The surface we are looking at is a mostly helical patch on an MmcQ/YjbR family DNA-binding protein from Enterobacterales. It offers a cluster of leucines and a tyrosine, with glutamates and other polar side chains alongside, and the binder covering it is a nanobody.

Here is the target: MTNSDLLTYCMSKPGAEQSVHSDWKATQIKSNGVLFAMVHEVKGRPAVSLKSTPALAELLREEHNDIFPSQHLNKSHWSTLYLDGSLKDSQIYYLVDASFDQIATVK

And here is the starting nanobody: EVQLVESGGGLVQPGGSLTLSCAASGFTFSILNMAWYRQAPGKKRELVAFIDTGSGMYYMDSVKGRFTISRDNAKNSVYLQMNSLRAEDTAVYYCAAWRGGSRRRSWGQGTLVTVSS

Here is the predicted structure of the unmutated complex.
């Protein structure tokens, strides 16, 4: 999928708002002021950074070559994944949903 | 030291349901990450579902919406509810457990699930 496809999906989440982080050349998506996705490029490829528990992050990185620690965000909770790699669109959407659910209990 | 015993496998028709159970002993269950893997003949073992000690859960794409992982810390058990079973779900299902930060998995002996008409 493209960055545009992913951004559209993230913006469908309740309370989603986007803004640009100029230093990182990334689009941040927050719900109620809390970041749940960051859409950017890594090595010229479309990518998204998403939040998870540390255990899930470690598992995903072990299971998928296209998932790796975030360059800019807390590496224990934030993983970056390529949108043009081996992950299916449904898997990427699942991980967006999981990231959103992580922040849904925070005010 | 962690011992895992799977149960609940069997023969079921396509569209049917099964519940797999995995009982853990020999370690504090509440701090274990738990997962179900499966292996069909001639294929690599693959991750099916994962549940951690908090809110982390994951399902492989082909089982999402059909399978549900859950845990009961009081019974030291993890479960896999399998609904809408298909022939391609036929495999030996393995329970796995590990502590956070560890790459070493403890494995059960497996339970066979056969989906056939």
């Amino acid at each position: 999928m493209t960055n545009s496809d992913l951004l559209t999906y993230c913006m469908s989440k309740p309370g989603a708002e986007q803004s640009v982080h100029s230093d990182w050349k990334a689009t941040q998506i927050k719900s109620n002021g809390v970041l749940f996705a960051m859409v950017h490029e890594v090595k010229g490829r479309p990518a998204v950074s998403l939040k998870s528990t540390p255990a899930l992050a470690e598992l995903l990185r072990e299971e998928h070559n296209d998932i790796f620690p975030s360059q800019h965000l807390n590496k224990s909770h934030w993983s970056t994944l390529y949108l043009d790699g081996s992950l299916k669109d449904s898997q990427i959407y699942y991980l967006v949903d999981a990231s959103f659910d992580q922040i849904a209990t925070v005010k | 030291e962690v011992q895992l015993v799977e149960s609940g496998g069997g023969l079921v028709q396509p569209g049917g349901s099964l519940t797999l159970s995995c009982a853990a002993s020999g370690f504090t269950f509440s701090i274990l990450n738990m997962a179900w893997y499966r292996q069909a003949p001639g294929k690599k073992r693959e991750l099916v579902a994962f549940i951690d000690t908090g809110s982390g859960m994951y399902y492989m794409d082909s089982v999402k919406g059909r399978f549900t992982i859950s845990r009961d810390n009081a019974k030291n058990s993890v479960y896999l509810q399998m609904n809408s079973l298909r022939a391609e779900d036929t495999a030996v299902y393995y329970c796995a457990a590990w502590r956070g930060g560890s790459r070493r998995r403890s494995w059960g002996q497996g339970t066979l699930v056969t989906v056939s008409s």

Every structure and every effect on binding here is a computed estimate, presumably sensible but never measured. Residues are numbered sequentially along each chain, without an antibody numbering scheme.

At the start, the binder's CDR2 lies across the target's leucines, nearby framework residues extend the interface, and CDR3 reaches the target's Glu58 and Glu62. Each mutant is built from the best design so far, which we'll call the working design, and is compared with it.

We begin with R105I, in CDR3, where the binder's Arg105 forms a salt bridge with the target's Glu62. The mutation is predicted to be strongly unfavorable for binding. No reliable bound arrangement emerges, so we have no new contacts to inspect. Isoleucine has neither the charge nor the reach of arginine, and losing the ion pair is the likely cost.

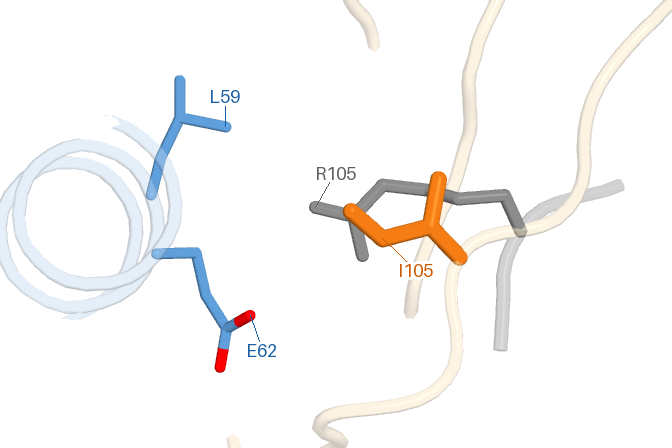
R105I is shown with the old side chain in gray, the new one in orange, and the target's Leu59 and Glu62 in blue. These views use one predicted model apiece and draw its polar contacts as dashes; the description keeps to bonds found in a majority of the models.

Now take N33F together with R103E. The binder's Asn33, in CDR1, just grazes the target's Ala55, and its Arg103, in CDR3, grazes the target's Glu62. In the prediction, this mutant performs far worse than the working design, and its placement is uncertain. A glutamate near Glu62 could be repelled, and a ring near Ala55 could crowd the interface, but we cannot separate these effects.

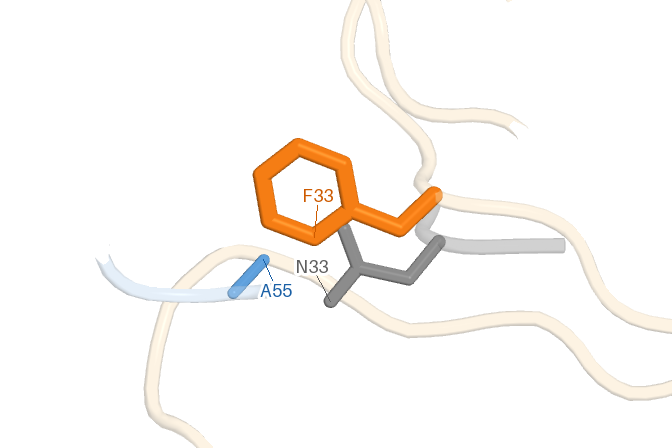
N33F is shown beside the target's Ala55.

The next mutant replaces two binder glycines, with G56R and G101N. Gly56, in CDR2, lightly brushes the target's Thr53 and Leu56, while Gly101, in CDR3, hydrogen-bonds through its backbone to the target's Glu58. If these mutations are made, the nanobody is expected to bind worse. The complex is too uncertain to read. Arginine may be too bulky for its site, or either loop may miss the flexibility of glycine.

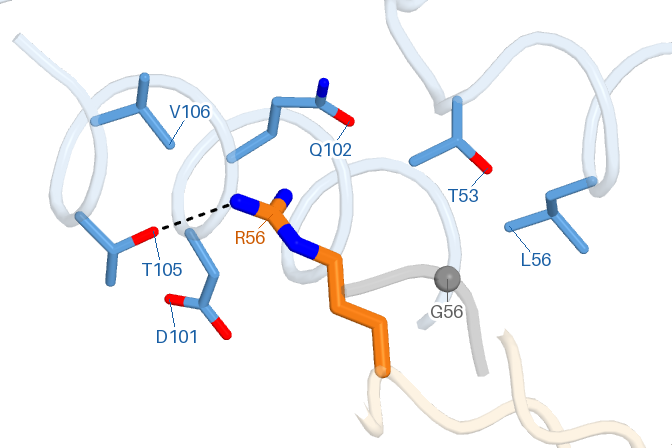
G56R is shown with target residues including Thr53, Leu56 and Gln102.

Within CDR2, consider S55G with G56N. The binder's Ser55 skims the target's Thr53 and Gln102, and its Gly56 skims the target's Thr53 and Leu56. Introduced into the working design, the pair produces a predicted loss in binding. The new Asn56 rests against Thr53, but Gly55 makes no lasting contact, and the binder's Asp52 stops packing against the target's Thr53 and Ala55. Moving the glycine may have reshaped the loop.

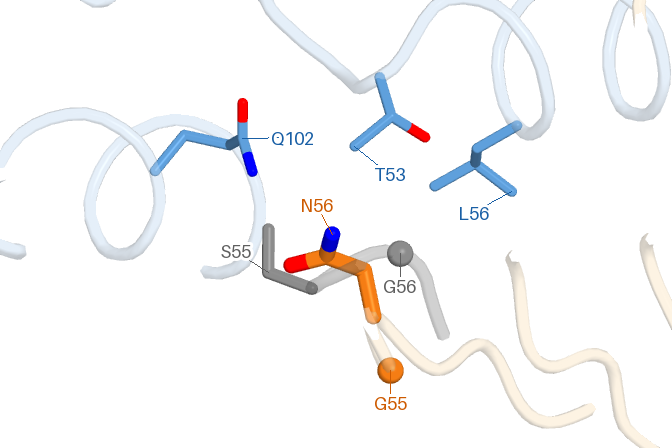
S55G and G56N are shown with the target's Thr53, Leu56 and Gln102.

F50W and Y58V together change two aromatic residues of CDR2. The binder's Phe50 lies against the target's Ala55, Leu56 and Leu59. Its Tyr58 nestles among the target's Leu56, Leu60, Tyr94 and Leu95, and hydrogen-bonds to His64 and Gln91 there. In this mutant, modelled recognition of the target is much poorer, with no dependable binding geometry. Tryptophan may be too large for one site and valine too short for the other, though either could account for the result.

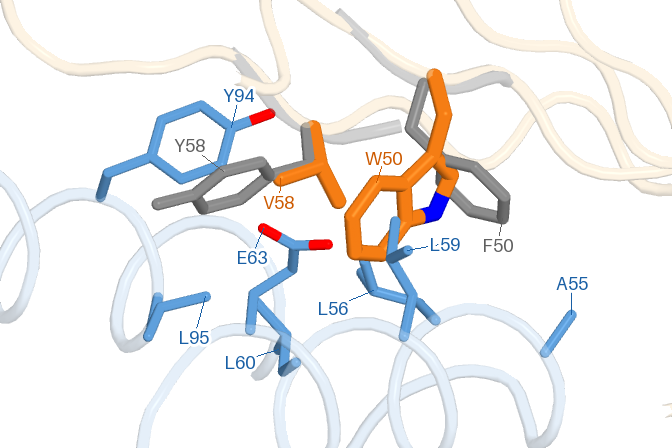
F50W and Y58V are laid onto the earlier design's pose, near the target's Leu56, Leu59, Leu60 and Tyr94.

Back in CDR1, N33Y alone replaces the binder asparagine that grazes the target's Ala55. It makes for a worse binder in the prediction, and one that cannot be placed with confidence. Both mutants with a ring at this position have lost ground, which suggests that a residue can make little contact and still have little room to grow.

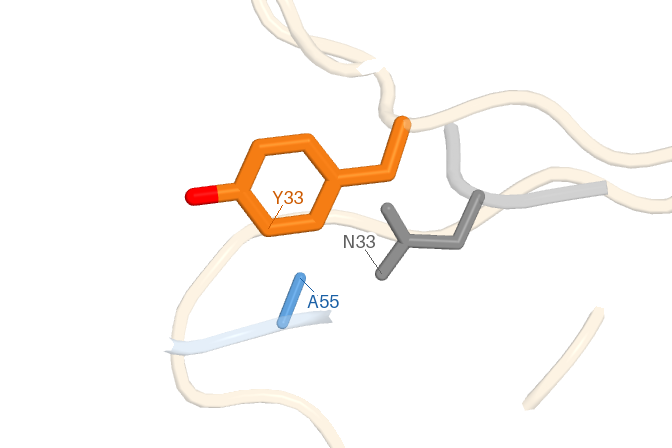
N33Y is shown next to the target's Ala55.

What about Y58D? This replaces the binder tyrosine that sits among the target's Leu56, Leu60, Tyr94 and Leu95 and bonds to its His64 and Gln91. The mutation is computed to be highly unfavorable for binding. We get no trustworthy complex, but the chemistry suggests a reason: aspartate gives up the ring's broad surface, and burying its charge among leucines would be costly.

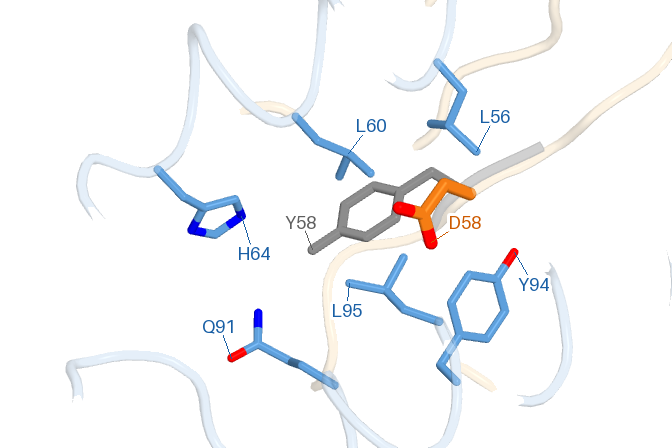
Y58D is laid onto the earlier design's pose, among the target's Leu56, Leu60, His64, Gln91, Tyr94 and Leu95.

Next come D52L and Y59V, both in CDR2. The binder's Asp52 hydrogen-bonds to the target's Thr53 and fits against that residue and Ala55, while the binder's Tyr59 has only glancing contact with the target's Tyr94. This mutant is predicted to perform far below the working design, and its position on the target is unresolved. Leucine's side chain cannot keep the hydrogen bond, which is a plausible cause, although the valine may contribute.

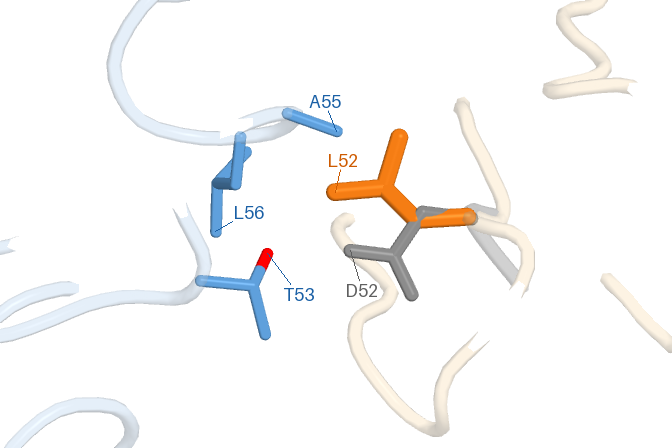
D52L is laid onto the earlier design's pose, beside the target's Thr53, Ala55 and Leu56.

Turn to CDR3 for G101I with R103K. The binder's Gly101 has its backbone hydrogen bond to the target's Glu58, and its Arg103 only just reaches the target's Glu62. With both mutations made, the nanobody is expected to bind better. In place of the backbone bond, Ile101 packs against the target's Pro54 and Glu58, and Lys103 forms a salt bridge with Glu62, although the binder's Asp52 loses contact with the target's Ala55. Added nonpolar contact, a better placed charge, or both could explain the gain. We carry both mutations into the working design.

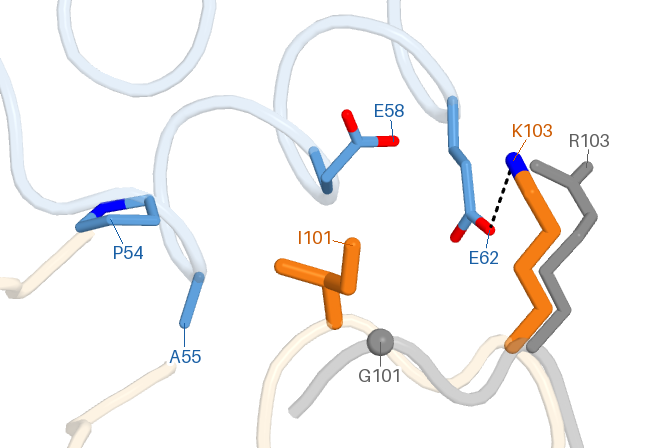
G101I and R103K are shown with the target's Pro54, Ala55, Glu58 and Glu62.

On that background we have Y58M with Y59V. The binder's Tyr58 now contacts the target's Leu56, Leu60 and Tyr94 and hydrogen-bonds to His64, while the neighboring Tyr59 brushes that same Tyr94. Putting the pair into the working design produces a computed loss in binding. Met58 keeps the packing and adds the target's Leu95, without the bond to His64. Val59 lies against Tyr94 and makes a backbone hydrogen bond to it, but the binder's Met57 loses its own such bond, and the binder's Asp61 loses a salt bridge to the target's Lys88. A flexible chain may fill this site less well than a ring, though the rearranged contacts could also matter.

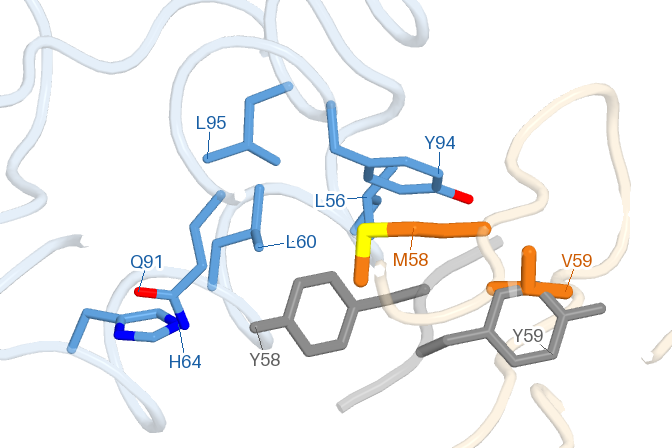
Y58M and Y59V are shown with target residues including Leu56, Leu60, Tyr94 and Leu95.

Another pairing is G56N with Y58L. The binder's Gly56 skims the target's Thr53 and Leu56, and its Tyr58 meets the target's Leu56, Leu60, Tyr94 and His64. Predicted recognition is far poorer in this mutant. Leu58 retains the nonpolar partners but drops the bond to His64. Asn56 hydrogen-bonds to the target's Gln102, while the binder's Ser55 loses the bond it makes there in the working design, and its Asp52 loses packing against Thr53. A smaller anchor and a disturbed loop may be adding up.

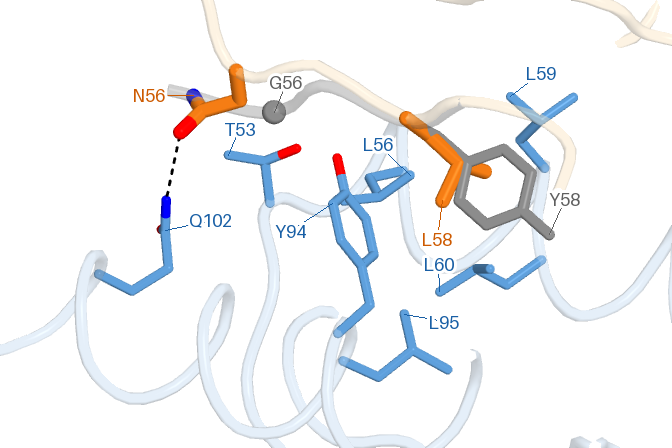
G56N and Y58L are shown with target residues including Thr53, Leu56, Leu60, Tyr94 and Gln102.

D52Q changes only the binder aspartate that touches and hydrogen-bonds to the target's Thr53. As modelled, it makes for a worse binder. Gln52 keeps both kinds of contact, but the binder's Ser55 loses its hydrogen bond to the target's Gln102. Perhaps the short, charged aspartate helps hold the loop in a way that the longer, neutral glutamine cannot.

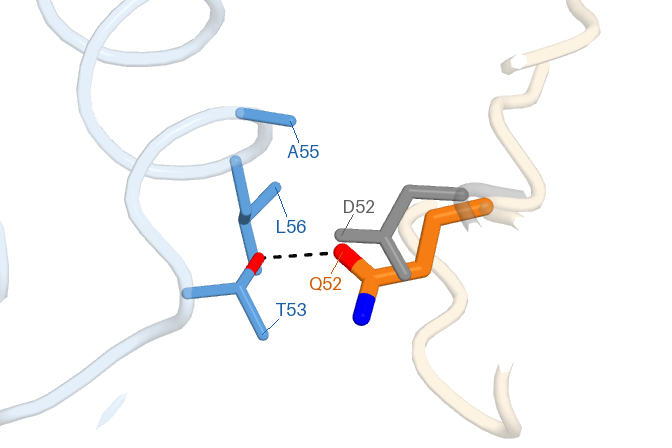
D52Q is shown with the target's Thr53, Ala55 and Leu56.

Y58F removes the hydroxyl from the binder tyrosine that bonds to the target's His64 and rests on its Leu56, Leu60 and Tyr94. The mutation is predicted to be favorable for binding. The hydrogen bond goes, but Phe58 keeps the packing and extends it to the target's Gln91 and Leu95. The binder's Asp52 regains contact with the target's Ala55, and its Asp61 trades the salt bridge with the target's Lys88 for simple packing. A fully nonpolar ring probably settles better among the leucines. Phe58 joins the working design.

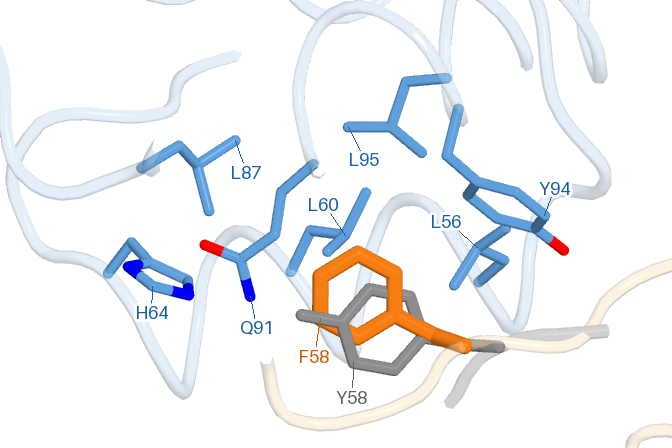
Y58F is shown with target residues including Leu56, Leu60, His64, Gln91, Tyr94 and Leu95.

From there, F58L swaps the binder ring that touches the target's Leu56, Leu60, Gln91, Tyr94 and Leu95 for a branched chain. This mutant is expected to perform worse than the working design. Leu58 reaches only Leu56 and Leu60, while the binder's Asp52 and Trp98 lose their packing against the target's Ala55 and Leu59, respectively. Being hydrophobic is apparently not enough here, and the size and flat shape of the ring seem to count.

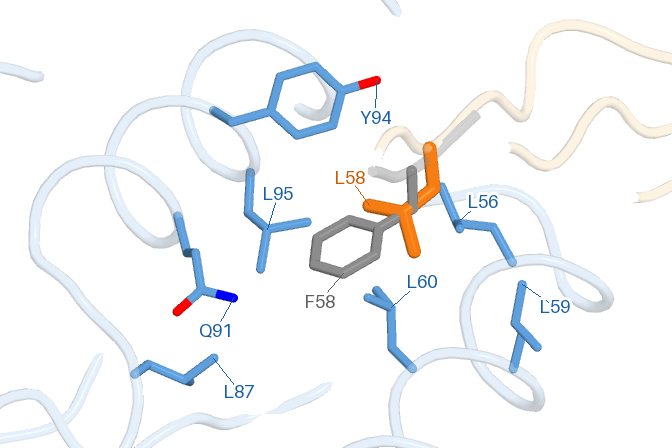
F58L is shown with target residues including Leu56, Leu60, Gln91, Tyr94 and Leu95.

Now consider F50I with S102D. The binder's Phe50 covers the target's Ala55, Leu56 and Leu59, whereas its Ser102, in CDR3, has no consistent partner. If both changes are made, predicted binding is much worse, and no clear bound arrangement appears. Isoleucine may cover the leucines poorly, and aspartate adds negative charge to a loop facing glutamates, so either could be responsible.

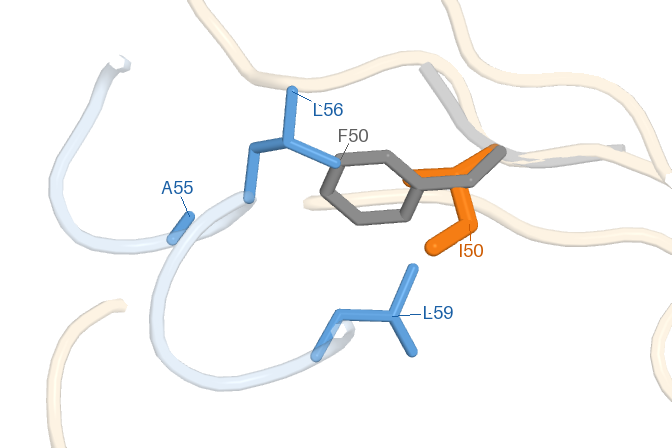
F50I is laid onto the earlier design's pose, against the target's Ala55, Leu56 and Leu59.

F50R with S102G alters the same binder residues, the ring on the target's Ala55, Leu56 and Leu59 and the serine without a regular contact. Introduced into the working design, they produce a large predicted loss in binding. Again the complex is too uncertain to interpret. Arginine would put a charge against a nonpolar surface, and glycine may loosen CDR3.

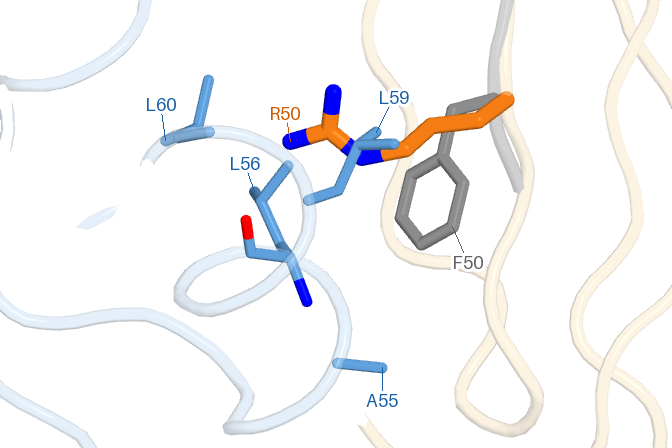
F50R is laid onto the earlier design's pose, near the target's Ala55, Leu56, Leu59 and Leu60.

The best design overall therefore carries G101I, R103K and Y58F. It is predicted to bind far better than the starting nanobody, with moderate confidence in the modelled interface.

Here is its sequence: EVQLVESGGGLVQPGGSLTLSCAASGFTFSILNMAWYRQAPGKKRELVAFIDTGSGMFYMDSVKGRFTISRDNAKNSVYLQMNSLRAEDTAVYYCAAWRGISKRRSWGQGTLVTVSS

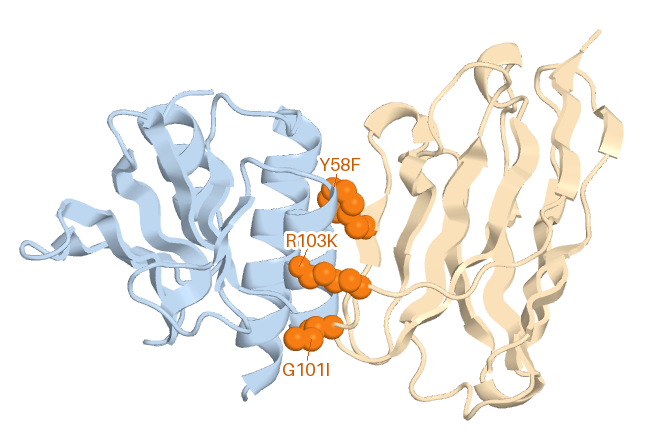
The whole final complex is shown with the target in pale blue, the binder in pale orange, and the side chains changed by Y58F, G101I and R103K as orange spheres.

So what does this target want from a binder? The predictions favor phenylalanines at binder positions 50 and 58, covering the target's leucines. At 58, phenylalanine outperforms tyrosine, and every mutant with an aliphatic or charged replacement falls behind. The case for Phe50 is less direct, because it is only ever changed alongside another residue.

Around that core, the predictions favor keeping the binder's Asp52 on the target's Thr53, with the small Ser55 and Gly56 nearby in CDR2. In CDR3 they favor Arg105 and, as a pair, the nonpolar Ile101 and positive Lys103. In the final model, Ile101 lies against the target's Pro54 and Glu58, Lys103 now pairs with Glu58 while still touching the target's Glu62, and Arg105 pairs with Glu62. The changes to avoid, as far as the predictions go, are aromatic bulk at binder position 33, charge against the leucines, loss of either phenyl ring and, more tentatively, acidic residues in the loop that faces the target's glutamates.